A lone tryptophan sits on a strand in the OCT domain of the GTPase Obg from Pseudothermotoga lettingae, in a site shared with an acid-rich helix. That domain was the target for an antibody Fv. Every structure and binding effect here was predicted by computer, and none was measured.

Target: TKIEERFDFEIKKTQDGFEICGEQIDKWLSRYSLEQKDALERFLDTLERNGLSEKLKQMGAHDGDTVWIGQYSFEYKE

Starting Fv: VH: QVQLVQSGAEVKKPGASVKVSCKASGYTSTSYAINWMRQAPGQGLEWMGWIYASTGATTYADKFQGRVTFTLDTSISTAYMELSRLRSDDTAVYYCARVRRGLFAGVFDYWGQGTLVTVSS VL: DVVMTQSPLSLPVTLGQPASISCRSSQSLLTEKGNNYLHWYLQKPGQSPQLLIYLVSKRASGVPDRFSGSGSGTDFTLKISRVEAEDVGVYYCMQDSFLPYTFGQGTKLEIK

Co-folded model of the target and the binder:
């Protein structure tokens, strides 16, 4: 892997859906106060720019599946 | 079926501590956060904080910082709330609640039945 | 802290008639992405609160379509198109855009 590893994350399939994880994910969650939803929304934009939806689709995600990141979750939409 | 069952009512004296349990059943994921709220008699709801089961991370409302501790025993699917240095104005029904899936941390789709804690001399 | 102010605090309603409850926040709940993290709960007499509406307008599972929510920013409204006996209780709005999460003071709906 080359330049695309600027923000690396992994996805696991679990009994409850899909879980986003990795060292950079843990660092972000531990480093930011989630006092405002704007910060969380911007973080999700970063994940999307780094291929989140594409990876979820490749792992078999479909509309309505639950995706977890830390204490937060959202529904996957195609 | 998702169910949250709380421990029974408690009567405490000022200065004591109370520990309320909240046992979860009907789901297998440790990804859900457990939130704690309270409701003084005849009053509205007050959010106290949450604990995230997967990491043990906690957030406490500033009002309770230093007096409240949330813990979790994942082997028995039970969350705990301990409130110390009790005062008469801590008399309330205490609720645990599970966060619904979403980007919202305050959408509680299942609530425990409540635990009345009475603080009196 | 974000203060959530409900009006009215007491709402007697004739069975079958509409009801409307206002909730105002001391800060805008609207994010840059256009989301408002505003939710509604119902606490029926002698029961724990139950989720009614989330994200302003989305009904929780099992909630009848006579319940609807609207609003943005600082002003939000819960409407019941035709009040039924089972709707009696205290309604709370609640925000989780900012810590600490805060509830409105409640609106007690009664059948007159």
């Amino acid at each position: 892997t080359k330049i695309e590893e600027r923000f690396d994350f992994e996805i696991k399939k679990t009994q409850d859906g899909f879980e986003i994880c990795g060292e950079q994910i843990d660092k972000w969650l531990s480093r930011y106060s989630l006092e405002q939803k704007d910060a969380l929304e911007r973080f999700l934009d970063t994940l999307e720019r780094n291929g989140l939806s594409e990876k979820l689709k490749q792992m078999g995600a479909h509309d309505g599946d639950t995706v977890w990141i830390g204490q937060y979750s959202f529904e996957y939409k195609e | 079926q998702v169910q949250l069952v709380q421990s029974g009512a408690e009567v405490k004296k000022p200065g004591a501590s109370v520990k309320v349990s909240c046992k979860a059943s009907g789901y297998t994921s440790t990804s859900y956060a457990i939130n704690w709220m309270r409701q003084a008699p005849g009053q509205g709801l007050e959010w106290m904080g949450w604990i995230y089961a997967s990491t043990g991370a906690t957030t406490y409302a500033d009002k309770f910082q230093g007096r409240v501790t949330f813990t979790l025993d994942t082997s028995i699917s039970t969350a705990y709330m301990e409130l110390s240095r009790l005062r008469s104005d801590d008399t309330a029904v205490y609720y645990c609640a599970r966060v619904r899936r979403g980007l919202f941390a305050g959408v509680f789709d299942y609530w425990g039945q409540g635990t009345l804690v009475t603080v009196s001399s | 802290d974000v203060v959530m102010t409900q009006s009215p605090l007491s709402l007697p309603v004739t069975l079958g008639q509409p009801a409307s409850i206002s909730c105002r926040s001391s800060q805008s709940l609207l994010t840059e992405k256009g989301n408002n993290y505003l939710h509604w709960y119902l606490q029926k007499p002698g029961q724990s609160p139950q989720l009614l509406i989330y994200l302003v307008s989305k009904r929780a599972s099992g909630v009848p379509d006579r319940f609807s929510g609207s609003g943005s920013g600082t002003d939000f409204t819960l409407k019941i198109s035709r009040v039924e006996a089972e709707d009696v209780g205290v309604y709370y709005c609640m925000q989780d855009s900012f810590l600490p999460y805060t509830f409105g003071q409640g609106t007690k709906l009664e059948i007159k």

Numbering runs sequentially along each chain. Binder residues carry VH or VL, and residues without a chain label belong to the target. At the start, the VH loops covered W68 and Q71 and paired with the S73 backbone, while the VL loops met the helix from K37 to D45.

## Design 1: VH R101D

Variant VH R101D had lower predicted affinity than the running best, the starting Fv. The CDR-H3 arginine had hydrogen-bonded to T66 and rested against W68. The mutant could not be placed reliably, but a short, negative side chain plausibly suits this spot near D16 poorly.

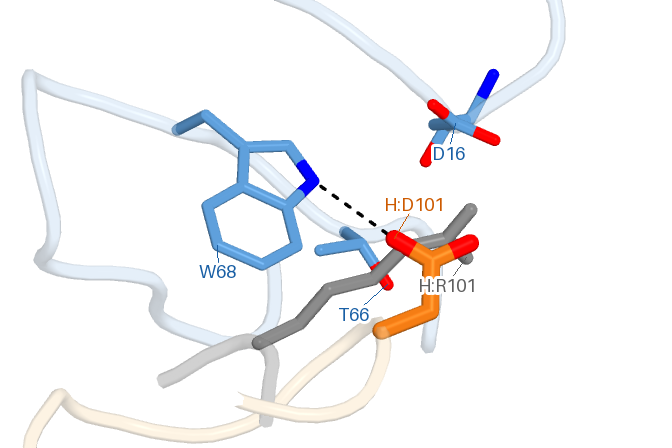
VH R101D with D16, T66 and W68, showing the old side chain in gray, the new in orange and target residues in blue. In every panel, a dashed line is a polar contact in that particular model; the text follows the consensus of the predictions, so the two can differ.

## Design 2: VH G102Y, VH F104H, VL Y37G

Carrying these mutations, the binder was predicted to bind worse than the running best. VH G102 had bonded to S73, VH F104 had grazed K37, and VL Y37 had lain against K37 while bonding to E41. No dependable pose emerged, so crowding at the strand and loss of the helix contact both remained possible causes.

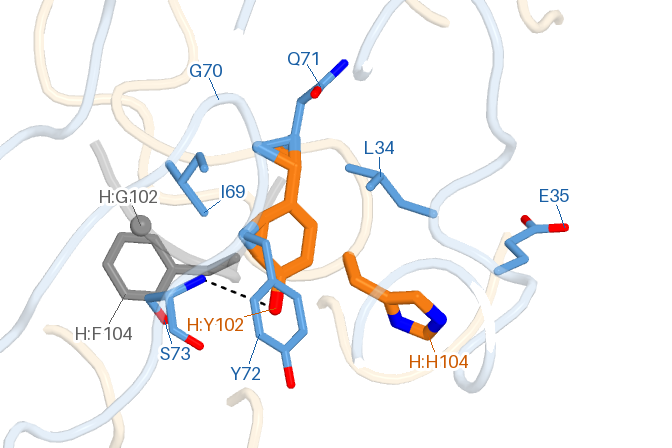
VH G102Y and VH F104H with L34, E35 and I69 through S73.

## Design 3: VH L103P

The VH L103P variant's affinity was estimated to be probably lower than that of the running best. Leucine had touched L44 and F74 and paired with the S73 backbone. Proline lacks a backbone NH and might disrupt that pairing, although the pose was uncertain.

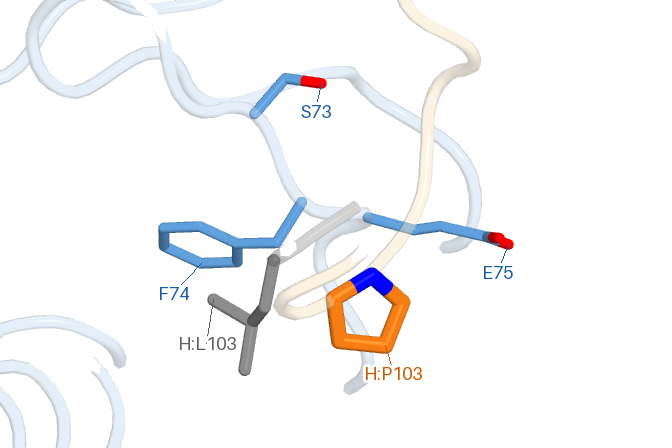
VH L103P with S73, F74 and E75.

## Design 4: VL K33N, VL D96W, VL F98Q

Against the running best, this combination was computed to be weaker. It removed salt bridges from VL K33 to D45 and VL D96 to K37, along with the VL F98 ring against Q36. Lost charge pairing was a reasonable suspect, but no trustworthy structure was available to check it.

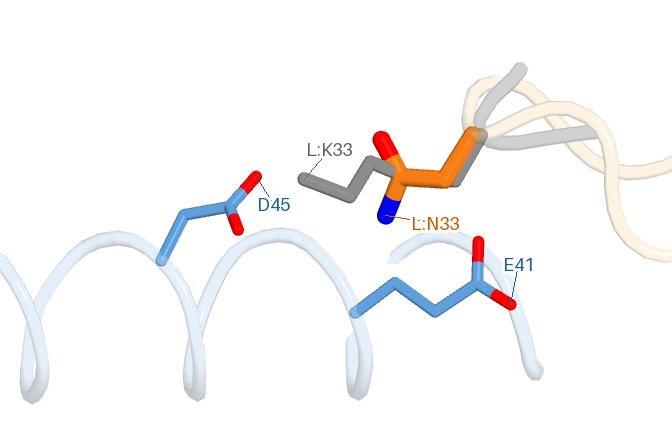
VL K33N with E41 and D45.

## Design 5: VH L103T

Variant VH L103T had far higher predicted affinity and became the running best. Threonine kept the S73 backbone bond but gave up L44 and F74. Neighbouring VH F104 now nestled against both, as well as L40 and Y72. VH A33 and VH N35 reached Q71, and VH Y52 bonded to E19. The smaller, strand-favoring threonine may have let CDR-H3 settle with its next residue in the hydrophobic patch.

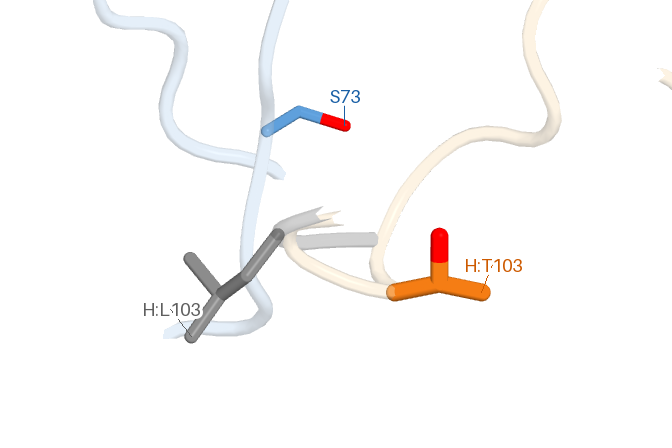
VH L103T with S73.

## Design 6: VH V99I, VH T103G, VH F104L

With these mutations, the binder was expected to bind worse than the running best. VH I99, like valine, only brushed Q71, and VH G103 kept its S73 bond. VH L104 retained L40, L44 and a bond to K37, but lost the phenylalanine's other contacts, including F74 and the S73 backbone. Glycine may have loosened the loop, though its effect was not isolated.

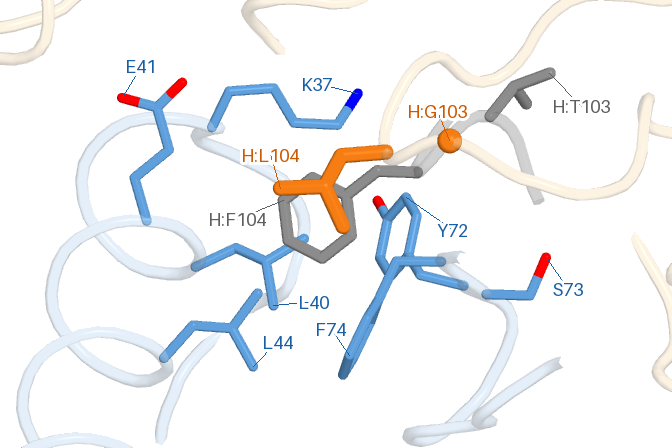
VH F104L and VH T103G with K37, L40, L44, S73 and F74.

## Design 7: VH S31N, VH F104L, VL L99G

This variant's affinity was estimated to be slightly higher, making it the running best. VH N31 gained contact with W68, and VL G99 kept the backbone bond to E35 without leucine's packing. With VH T103 beside it, VH L104 held L40, L44, F74 and the S73 backbone, suggesting that an aliphatic group sufficed there. Bonds to E19 and Q71 were lost elsewhere, and no single mutation could be credited.

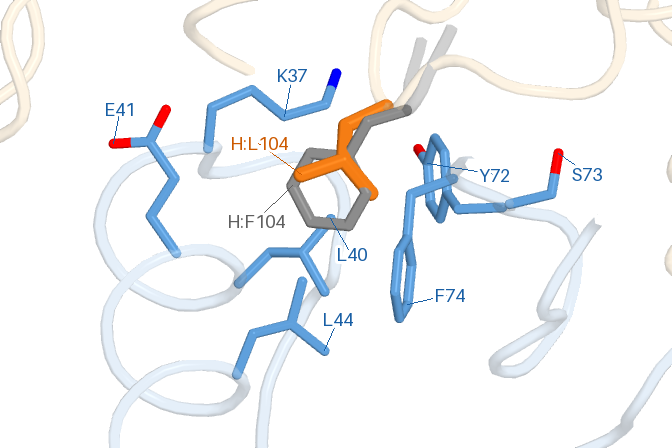
VH F104L with L40, L44, Y72, S73 and F74.

## Design 8: VH N31S

VH N31S was computed to be equivalent to the running best. The restored serine touched W68 and bonded to D16, while the VH R101 salt bridge to D16 disappeared. Either small polar residue seemed acceptable, and asparagine stayed.

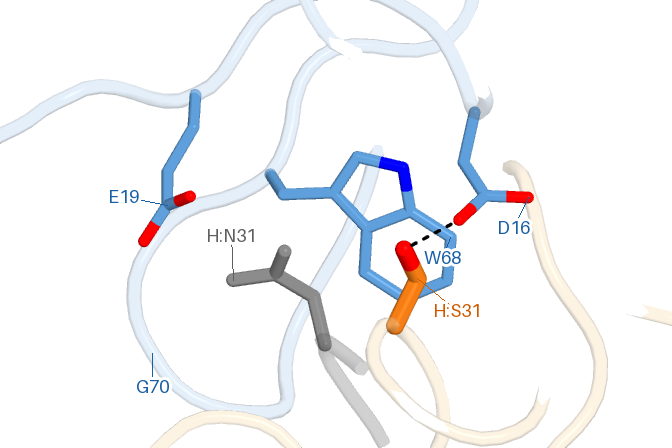
VH N31S with D16, E19, W68 and G70.

## Design 9: VH R101N, VL T31R, VL N35H

Predicted affinity for this variant was lower than for the running best. VH N101 kept W68 but lost D16 and T66. VL R31 gained a salt bridge to D38 and a bond to Q36, yet neither it nor VL H35 preserved the original hydrogen bonds to E41. That carboxylate may need compact, well-placed donors.

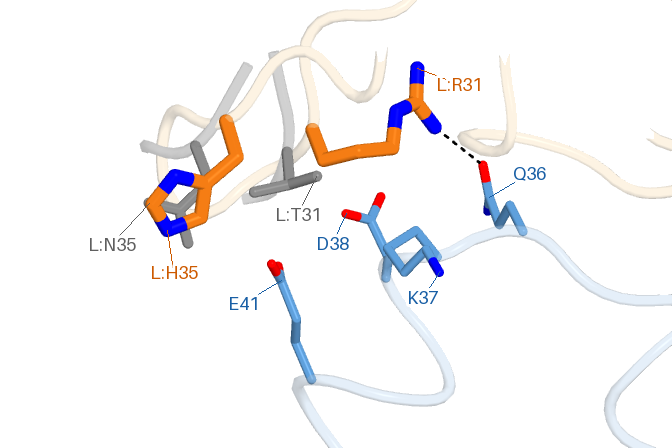
VL T31R and VL N35H with Q36, K37, D38 and E41.

## Design 10: VH R101N, VL K33N

Carrying this pair, the binder was predicted to bind like the running best, which was retained. VH N101 again kept only W68, while VH T30 picked up D16. VL N33 replaced the D45 salt bridge with a hydrogen bond. This tolerance pointed to the VL mutations as the likelier problem in design 9.

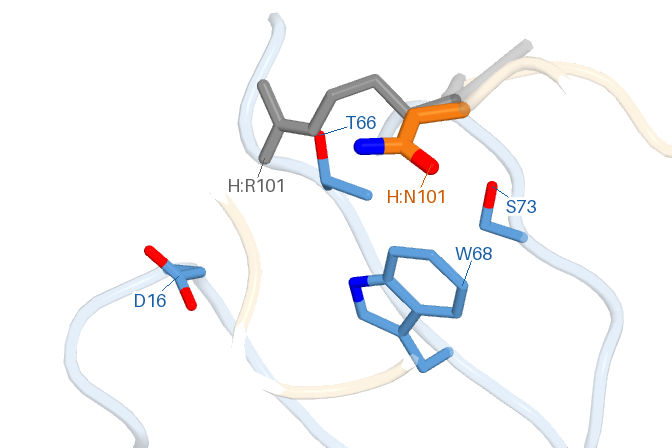
VH R101N with D16, T66, W68 and S73.

## Design 11: VH T28N, VL Y101K

The variant's estimated affinity was close to that of the running best, and neither mutation was kept. VH N28 turned glancing contacts with Q15 and D16 into hydrogen bonds. VL K101 lost the tyrosine's bond to Y72 and put positive charge near K37. The gain and the penalty may have cancelled.

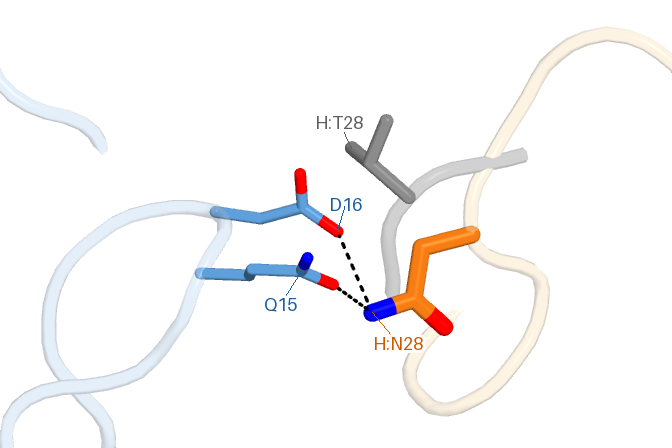
VH T28N with Q15 and D16.

## Design 12: VH G106N, VL S97A

Against the running best, this pair was modelled as stronger, and both mutations were carried forward. VL A97 kept serine's backbone bond to K37, which needs no hydroxyl. VH N106 only skimmed K37 and Y72, where glycine had skimmed K37, and the VL E32 salt bridge to R42 was lost. These contacts did not explain the gain.

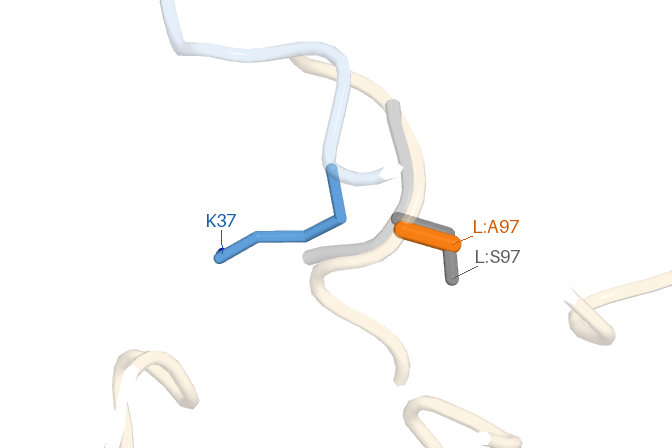
VL S97A with K37.

## Design 13: VH V99K, VL F98Y

This variant had lower predicted affinity than the running best. VL Y98 lay against Q36 as phenylalanine had. VH V99 had made no lasting target contact, and lysine only approached Q71, Y72 and S73, while VL G99 lost its E35 bond. An unpaired charge at the base of CDR-H3 may have been costly.

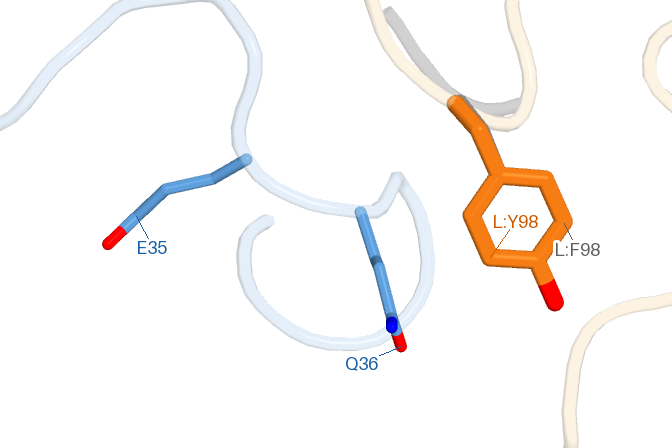
VL F98Y with E35 and Q36.

## Design 14: VL F98Y

Carrying VL F98Y alone, the binder was expected to bind like the running best, so phenylalanine stayed. Either ring rested on Q36, and the hydroxyl added no bond to the target. This implicated VH V99K in the preceding loss.

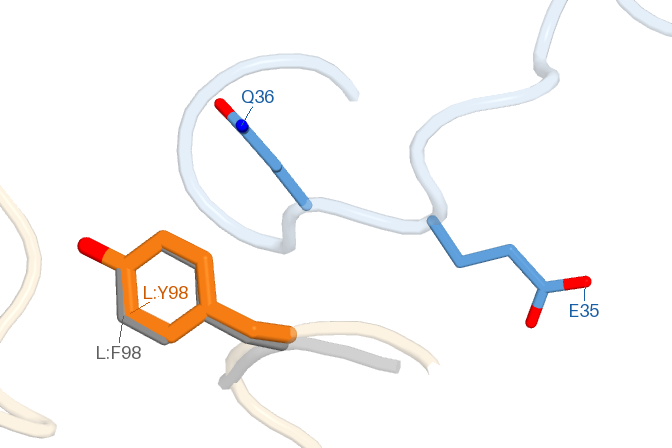
VL F98Y beside E35 and Q36.

## Design 15: VL A97L, VL G99S

The variant's affinity was estimated to be lower than that of the running best. VL L97 touched K37 but lost its backbone bond, and VL S99 lost the bond to E35, merely grazing L34. VL F98 also left Q36. Added bulk may have displaced CDR-L3, though leucine had earlier fitted at VL position 99, making VL L97 the likelier cause.

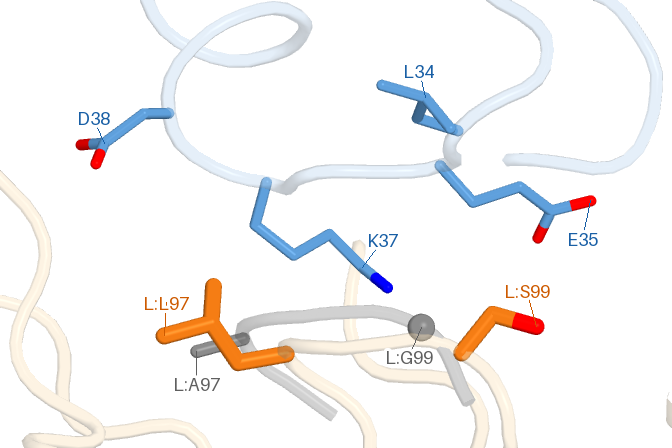
VL A97L and VL G99S with L34, E35, K37 and D38.

## Design 16: VH Y32H

VH Y32H was computed to be slightly stronger than the running best and replaced it. Tyrosine had scarcely reached W68, whereas histidine packed against it. VH N31 gained a bond to the G70 backbone and VH A33 met Q71, although VL D96 and VL G99 lost backbone bonds. The smaller ring may have let CDR-H1 sit closer.

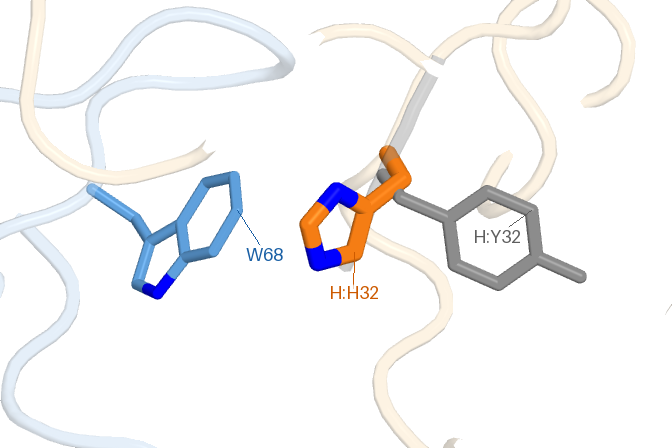
VH Y32H with W68.

## Design 17: VL F98Y, VL P100L

Predicted affinity for this variant was similar to that of the running best, and it was set aside. VL Y98 again covered Q36, while VL L100 lost proline's faint contact with L34. That proline apparently contributed little.

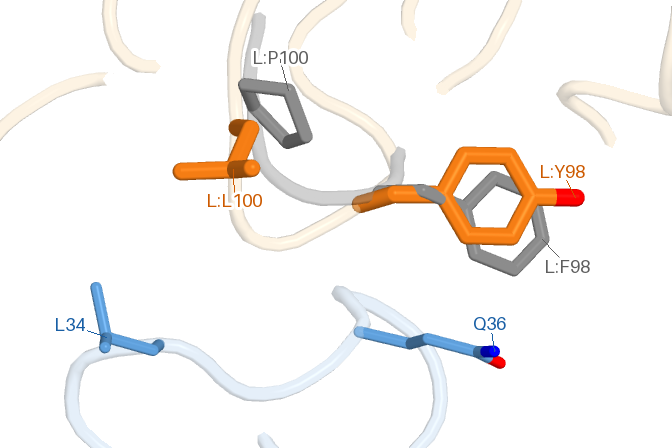
VL F98Y and VL P100L with L34 and Q36.

## Design 18: VH W50N

Carrying VH W50N, the binder was predicted to bind like the running best, and tryptophan stayed. The CDR-H2 indole had leaned on Q71, which asparagine hardly reached. VH R101 regained its D16 salt bridge, so the lost packing was perhaps minor or offset.

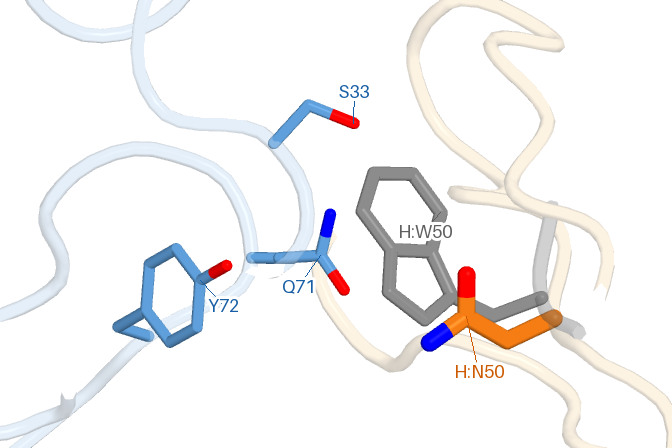
VH W50N with S33, Q71 and Y72.

## Design 19: VH N106G

Against the running best, VH N106G was computed to be weaker, so asparagine stayed. Glycine lost the light touch on Y72, and contacts with G70, Q71 and L34 disappeared elsewhere. This reversal supported a role for VH N106 in design 12, possibly through steadying CDR-H3.

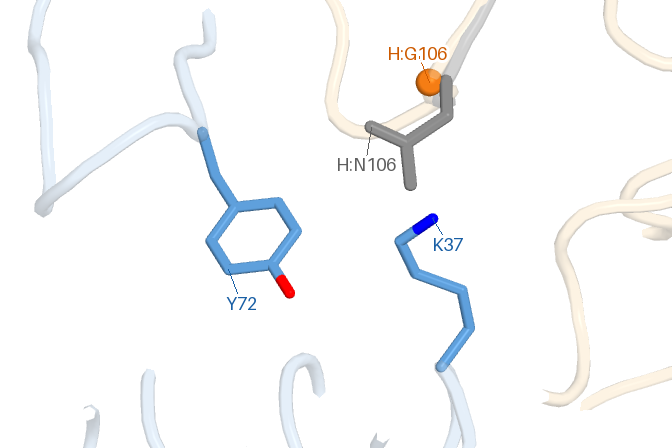
VH N106G with K37 and Y72.

## Final design and site preferences

Design 16 was the overall best, with far better predicted binding than the start and a confidently modelled interface. It carried S31N, Y32H, L103T, F104L and G106N in VH, and S97A and L99G in VL.

Final Fv: VH: QVQLVQSGAEVKKPGASVKVSCKASGYTSTNHAINWMRQAPGQGLEWMGWIYASTGATTYADKFQGRVTFTLDTSISTAYMELSRLRSDDTAVYYCARVRRGTLANVFDYWGQGTLVTVSS VL: DVVMTQSPLSLPVTLGQPASISCRSSQSLLTEKGNNYLHWYLQKPGQSPQLLIYLVSKRASGVPDRFSGSGSGTDFTLKISRVEAEDVGVYYCMQDAFGPYTFGQGTKLEIK

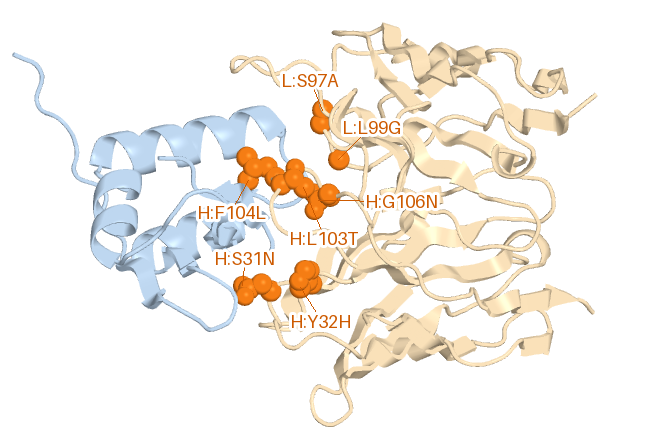
The final complex, with the target pale blue, the binder pale orange and side chains that differ from the start as orange spheres.

The predictions favored a CDR-H3 that paired with the S73 backbone, with glycine at VH 102, threonine at VH 103, and leucine or phenylalanine at VH 104 against L40, L44 and F74. They preferred asparagine to glycine at VH 106 despite its sparse contacts. Around W68, they favored histidine at VH 32 and accepted serine or asparagine at VH 31 and arginine or asparagine at VH 101.

Along the helix, the favored designs offered E41 hydrogen bonds from VL T31, VL N35 and VL Y37, paired K37 with VL D96, and gave D45 a polar partner at VL 33. A small residue at VL 97 bonded to the K37 backbone, and an aromatic ring at VL 98 covered Q36.

The predictions argued against aspartate at VH 101, lysine at VH 99, and leucine or probably proline at VH 103. Combined mutations also cast doubt on glycine at VH 103, bulk at VH 102 or VL 97, and removal of the side chains holding K37 and E41.